Biochemist: The target is a protein from Burkholderiales annotated as polyketide cyclase / dehydrase and lipid transport.

Target sequence: MELVKASGIAASTVIAVGPSKATDTVYHIHPTFNKLCIELNPHSQAVEILPALQSELRLHQIESRIYEAGTGGNNCEIWLHYVAYIEWAIPPFTNEYKTYLTTANLTLRNADGKVLSRSSYSLDPVYGMGKWSSMRSKIAPAVTAIVTGFEN

Starting minibinder: QERYIKVRKRDAAVVFRQLKARYPLSYVRTPRDGTVYFYFEDVTDEQFERAKARARRIERELQ

Modelled complex:
């Protein structure tokens, strides 16, 4: 996207914080793939996570489609399941509550339900660095981890 | 008994690529402590010792 404004004298990106990290990654050796199905989680409160997941998967050249739980994914060989938790707080220099992602658990499974990989994003409880970072930047390392097996 | 090799997180990608190409690596875990564990379920003692020696050599070369 952007904020790659090198000439932006006032680095409005000053509020941007360092990259998030993936945690608790498990990666079972499995064949490569280039598409998967995302199961919609109706209990997750972070609806913006879906477009962020799809965008990050495309960076790894993986196409995805979203299906409601218990519906029409009969052709799916690979499934992505996610659980996302949000919290509310008032951002600095503001006076309104806004939501932010605190945890996201990502799991890849094959059609038989066996786990191929999993990883997580967690907001650092001590520093809270990146609390107000975008959904996409928060989950990007975890998406990379479930696809490649590696954490940065 | 599970056989595993512990590798520093910063070296893991190189070690993974070389071990995956040569030995029947089963899965990899990265717990919260920043160490990467490479698990081998179907290897002989000789295969495991060679994999371990190769991982150590890679880590020395990357220091």
């Amino acid at each position: 996207m952007e904020l790659v404004k090198a000439s932006g004298i006032a680095a409005s990106t000053v509020i941007a914080v360092g990259p998030s990290k993936a945690t608790d990654t498990v990666y079972h050796i499995h064949p490569t793939f280039n598409k998967l199905c995302i199961e919609l989680n109706p209990h997750s409160q972070a609806v913006e996570i879906l477009p962020a997941l799809q965008s990050e998967l495309r960076l790894h050249q993986i196409e995805s489609r979203i299906y409601e739980a218990g519906t029409g994914g009969n052709n799916c060989e690979i499934w992505l399941h996610y659980v996302a938790y949000i919290e509310w707080a008032i951002p600095p220099f503001t006076n309104e509550y806004k939501t932010y992602l605190t945890t996201a658990n990502l799991t890849l499974r094959n059609a038989d339900g066996k786990v191929l990989s999993r990883s997580s994003y967690s907001l650092d409880p001590v520093y809270g660095m990146g609390k107000w970072s975008s959904m996409r930047s928060k989950i990007a390392p975890a998406v990379t981890a479930i696809v490649t097996g590696f954490e940065n | 008994q599970e056989r595993y090799i512990k590798v520093r997180k910063r070296d893991a990608a190189v070690v993974f690529r070389q071990l995956k190409a040569r030995y029947p690596l089963s899965y990899v875990r990265t717990p919260r402590d920043g160490t990467v564990y490479f698990y081998f379920e179907d290897v002989t003692d000789e295969q495991f010792e060679r994999a371990k020696a190769r991982a150590r050599r890679i880590e020395r070369e990357l220091q």

Structural biologist: All structures and outcomes here are model predictions, so experiments might show something different.

Biochemist: What does Pro31→Ala do in the binder's second strand?

Structural biologist: The proline has no consistent target contact. With alanine, predicted affinity is higher, and this becomes the baseline. Alanine makes no lasting contact either, and binder Lys9 loses its salt bridge to target Glu151, so contacts don't explain the gain. Removing proline may ease the strand's geometry.

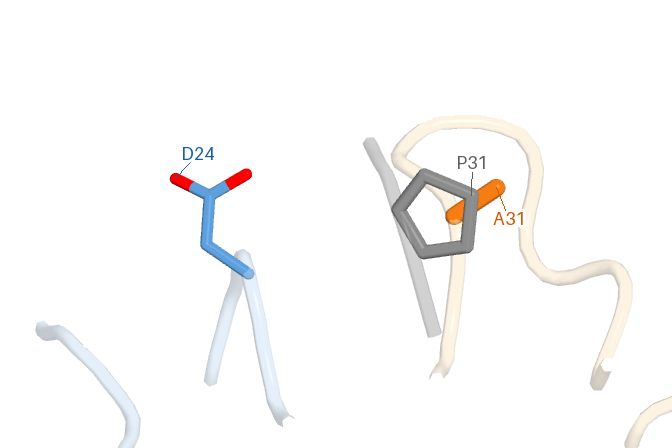
Pro31→Ala near target Asp24, with the old side chain gray, the new one orange and target residues blue. Only one of the repeated predictions is pictured each time, with dashes for its possible hydrogen bonds; some don't hold up in repeat predictions, and the text doesn't count them.

Biochemist: And adding Thr30→Trp/Arg32→Leu?

Structural biologist: Thr30, on that strand, shares a backbone hydrogen bond with target Thr25 and touches Glu151; Arg32, in the following loop, forms a salt bridge with target Asp24. The predicted gain is large, and both substitutions join the baseline. Tryptophan keeps the backbone bond, lies against target Thr25, Gly149, Phe150 and Glu151, and hydrogen-bonds to Gly149's backbone. Leucine rests on target Thr23 and Asp24, and binder Lys9's salt bridge returns. The broad indole plausibly ties two target segments together, though this step can't apportion credit.

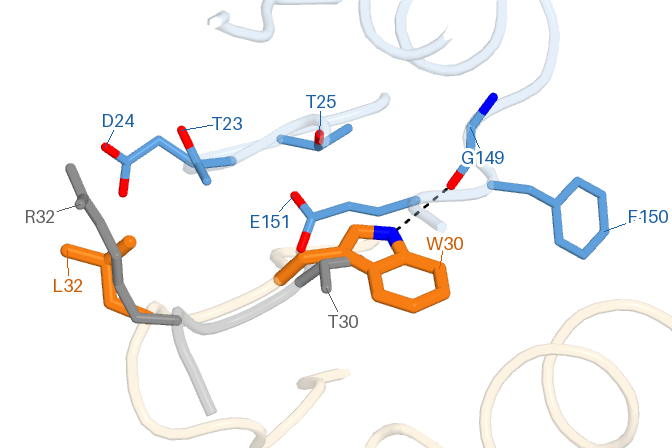
Thr30→Trp/Arg32→Leu with target Thr23, Asp24, Thr25 and Gly149 to Glu151.

Biochemist: How does Lys9→Ile/Leu25→Tyr fare?

Structural biologist: Lys9, in the binder's first helix, pairs with target Glu151 and hydrogen-bonds to Asn152's backbone. Leu25, in the loop before the second strand, touches target Ile29. The variant is far less likely to bind, by the model, so the baseline stays. No reliable pose emerges. Isoleucine lacks lysine's charge and tyrosine is bulkier than leucine; either could matter.

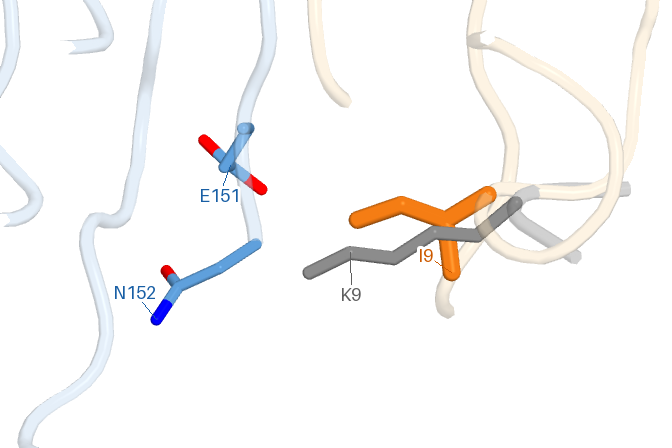
Lys9→Ile overlaid on the baseline pose, beside target Glu151 and Asn152.

Biochemist: What about Trp30→Asn?

Structural biologist: The indole spans target Thr25 and Gly149 to Glu151. Its replacement scores far below the baseline. Asparagine hydrogen-bonds to the backbones of target Thr25, Gly149 and Glu151, but loses the packing against Gly149 and Phe150, while binder Lys9 loses its polar links. Extra hydrogen bonds apparently can't replace a broad ring here.

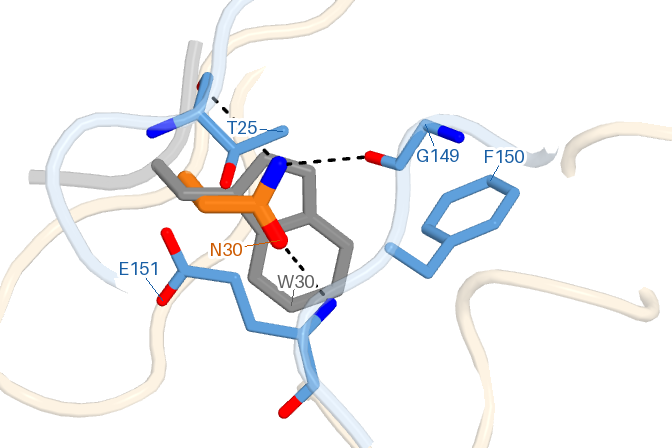
Trp30→Asn with target Thr25, Gly149, Phe150 and Glu151.

Biochemist: Where does Phe16→Met/Ser26→Gly lead?

Structural biologist: Phe16 reaches from the first helix to target Tyr27, Ile29, Gly149 and Phe150; Ser26, on the second strand, bonds backbone to backbone with target Ile29. Predicted affinity is lower, and the pair is dropped. Glycine keeps that bond, but methionine only grazes target Thr148 and Gly149. Lost aromatic packing or a floppier strand could be responsible.

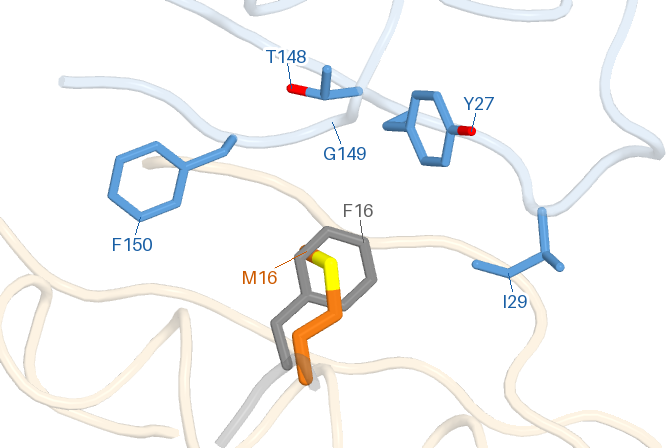
Phe16→Met with target Tyr27, Ile29 and Thr148 to Phe150.

Biochemist: And Lys9→Leu/Leu25→Ser?

Structural biologist: These positions contact target Glu151 and Asn152, and Ile29, respectively. The result is a large predicted loss, with no dependable pose. Removing both a charge partner and a hydrophobic contact may explain it, but their effects can't be separated.

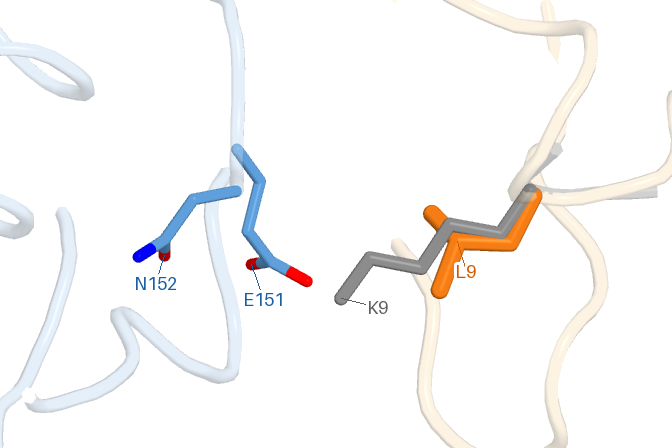
Lys9→Leu overlaid on the baseline pose, beside target Glu151 and Asn152.

Biochemist: What happens with Leu25→Val alone?

Structural biologist: Leucine's only partner is target Ile29, yet valine is far inferior by the score. It just brushes Ile29 and the binder shifts: its Phe16 leaves target Tyr27 and Gly149, and its Lys20 leaves Ile29. Leucine's shape probably helps seat the neighboring helix.

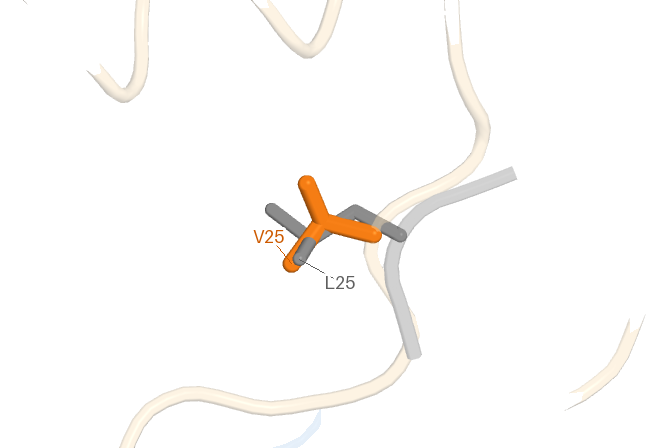
Leu25→Val, with the baseline binder overlaid on the new pose and no target residue near enough to draw.

Biochemist: How about the binder's Tyr27→Ser?

Structural biologist: This strand residue leans on target His28. Predicted affinity is about unchanged, and the baseline keeps tyrosine. Serine still touches His28, suggesting the ring is dispensable.

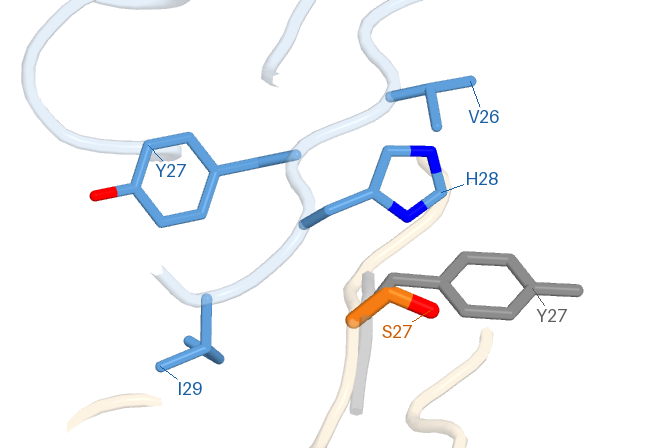
Binder Tyr27→Ser with target Val26, Tyr27, His28 and Ile29.

Biochemist: And next door, Val28→Thr?

Structural biologist: Val28's backbone pairs with target Tyr27. The variant scores below the baseline. The pairing survives, but binder Lys9 loses target Glu151 and binder Phe16 loses Gly149. A hydroxyl replacing a methyl may disturb the nonpolar packing that positions the helix.

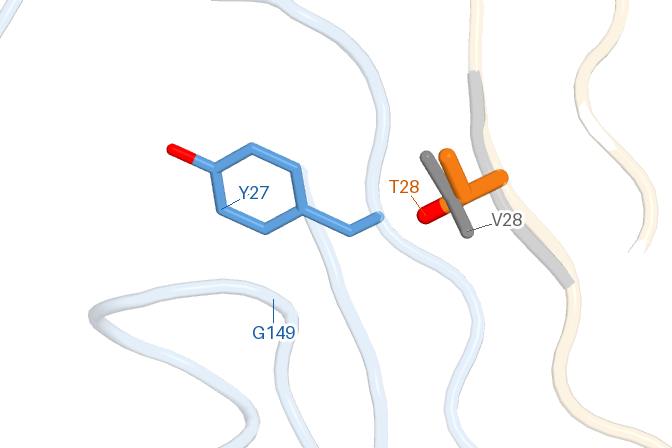
Val28→Thr with target Tyr27 and Gly149.

Biochemist: What comes of Lys9→Asn/Phe16→Tyr?

Structural biologist: Lys9 holds the target's last two residues, and Phe16 sits among target Tyr27, Ile29, Gly149 and Phe150. By the model, binding is much less likely. The pose moves, asparagine finds no regular partner, and tyrosine retains only Phe150. Asparagine may be too short, or the added hydroxyl unwelcome in a hydrophobic patch.

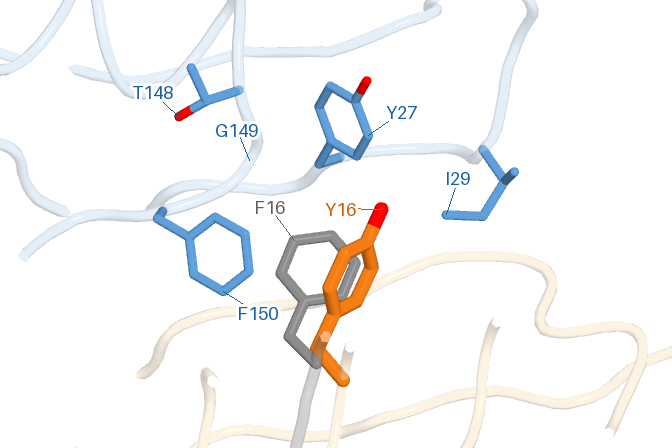
Phe16→Tyr with target Tyr27, Ile29 and Thr148 to Phe150.

Biochemist: And Phe16→Met/Trp30→Thr?

Structural biologist: Both rings press on target Gly149 and Phe150, among other residues. Predicted affinity is much lower. Methionine touches target Tyr27 and Phe150, while threonine keeps just the Thr25 backbone bond and Glu151 contact. Together they probably cover too little surface.

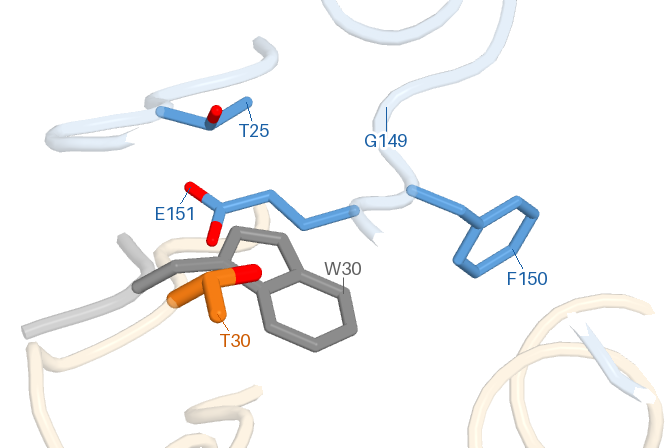
Trp30→Thr with target Thr25, Gly149, Phe150 and Glu151.

Biochemist: What does Trp30→Thr do by itself?

Structural biologist: It removes the ring linking target Thr25 with Gly149 to Glu151, and the predicted loss is large. Threonine again keeps only the backbone bond and Glu151 contact, and binder Lys9's salt bridge breaks. Since Leu32 remains, this points to tryptophan as the main source of their joint gain.

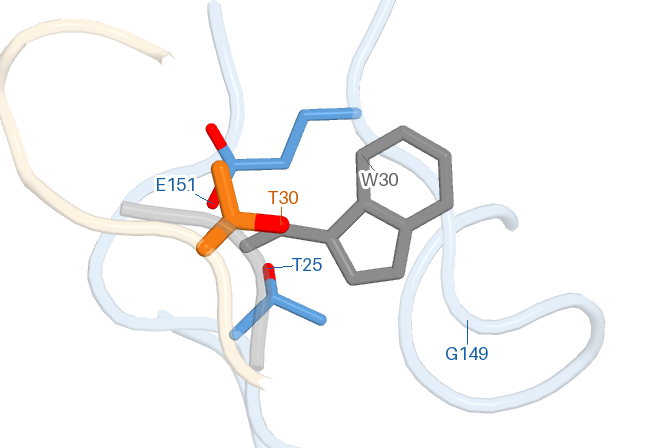
Trp30→Thr with target Thr25, Gly149 and Glu151, the baseline binder overlaid on the new pose.

Biochemist: How does the binder take Leu25→Val/Tyr27→Phe?

Structural biologist: The originals touch target Ile29 and His28, respectively. The pair scores far below the baseline. Both contacts persist, but binder Phe16 again leaves target Tyr27 and Gly149, and binder Lys9's salt bridge goes. Valine is the likelier cause, given its effect alone.

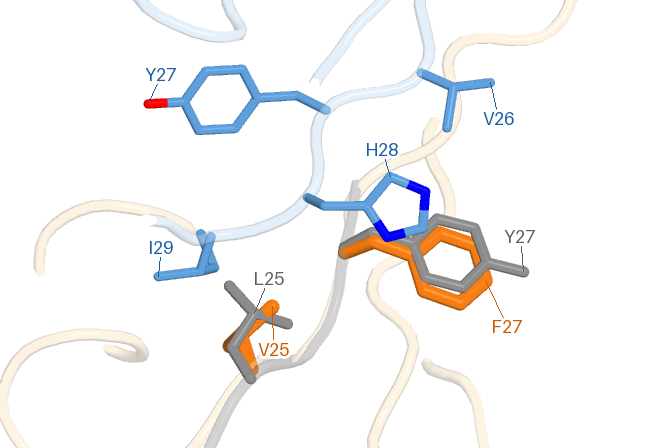
Leu25→Val/Tyr27→Phe with target Val26 to Ile29, the baseline binder overlaid on the new pose.

Biochemist: And Leu25→Phe/Ser26→Asn?

Structural biologist: Both originals meet target Ile29, through packing and a backbone bond respectively. This variant is inferior by the score. Those interactions remain, but binder Phe16 loses target Ile29 and Gly149. The new ring may crowd it, though asparagine could contribute.

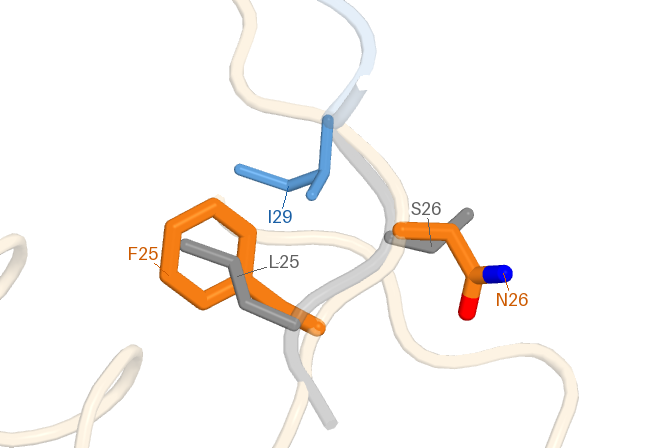
Leu25→Phe/Ser26→Asn beside target Ile29.

Biochemist: What about Arg29→Leu?

Structural biologist: Arg29, in the second strand, rests against target Val26. Leucine brings a predicted loss. It still touches Val26, but binder Phe16 loses target Phe150 and binder Trp30 stops packing against Gly149. The local contact doesn't explain those changes.

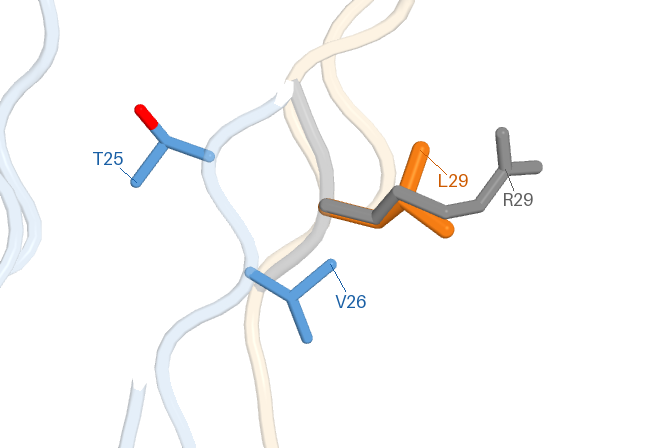
Arg29→Leu with target Thr25 and Val26.

Biochemist: And Lys9→Asn/Trp30→Val?

Structural biologist: Both originals grip the target's C-terminal tail, including Glu151. The model finds this variant far less likely to bind and gives no trustworthy pose. Losing tryptophan could suffice, judging by its single substitutions.

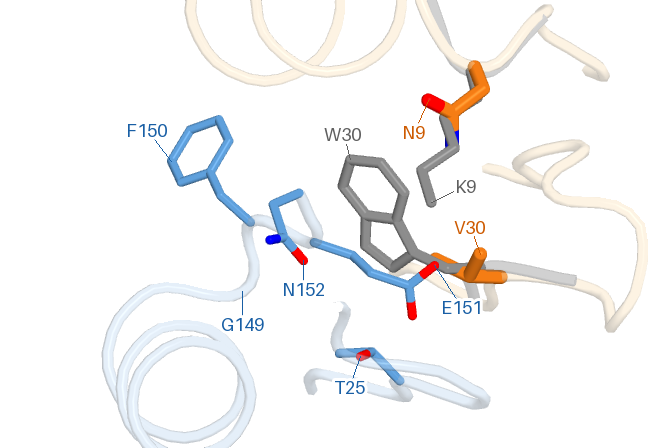
Lys9→Asn/Trp30→Val overlaid on the baseline pose, with target Thr25 and Gly149 to Asn152.

Biochemist: What does Leu32→His do?

Structural biologist: Leucine lies against target Thr23 and Asp24. The variant scores about level with the baseline, which keeps leucine. Histidine only skims Asp24, so this edge contact seems to matter little.

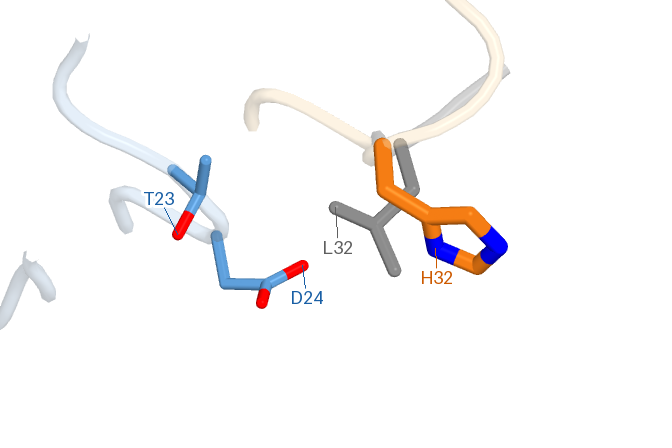
Leu32→His with target Thr23 and Asp24.

Biochemist: And Phe16→Tyr/Ser26→Ala?

Structural biologist: Phe16 nestles among target Tyr27, Ile29, Gly149 and Phe150, while Ser26 pairs with Ile29's backbone. Predicted affinity is far lower. Alanine preserves the pairing, but tyrosine keeps only Ile29 and Phe150, and binder Lys9 loses target Glu151. The hydroxyl is again suspect, though never tested alone.

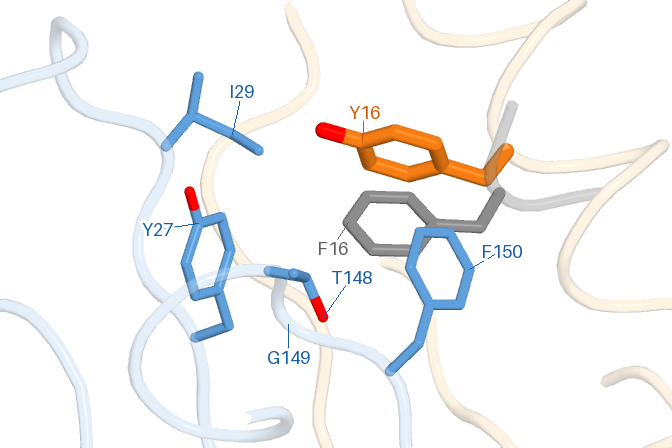
Phe16→Tyr with target Tyr27, Ile29 and Thr148 to Phe150.

Biochemist: Which design is best overall?

Structural biologist: The one carrying Pro31→Ala/Thr30→Trp/Arg32→Leu. It scores far above the start, with a confidently predicted interface.

Final sequence: QERYIKVRKRDAAVVFRQLKARYPLSYVRWALDGTVYFYFEDVTDEQFERAKARARRIERELQ

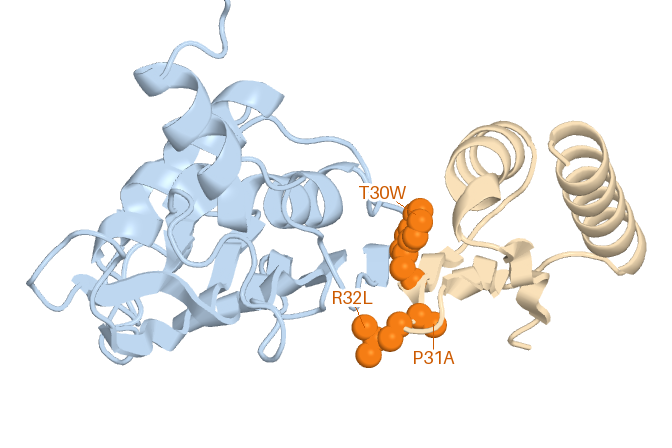
The final complex, with the target pale blue, the binder pale orange and side chains that differ from the start as orange spheres.

Biochemist: So what does this target want from a binder?

Structural biologist: The predictions favor a strand whose positions 26, 28 and 30 pair with the backbones of target Ile29, Tyr27 and Thr25. Single substitutions in the binder support tryptophan at 30, reaching across to the target's tail, leucine at 25 against target Ile29, nonpolar valine at 28, arginine over leucine at 29, and alanine over proline at 31. Binder Phe16 in the hydrophobic patch and Lys9 opposite target Glu151 also look worth keeping, though both were only changed in pairs. Binder positions 27 and 32 appear tolerant. The predictions argue against shrinking the side chain at 30 or 25, adding a hydroxyl at 28 and, less certainly, putting tyrosine or methionine at 16 or removing the charge at 9.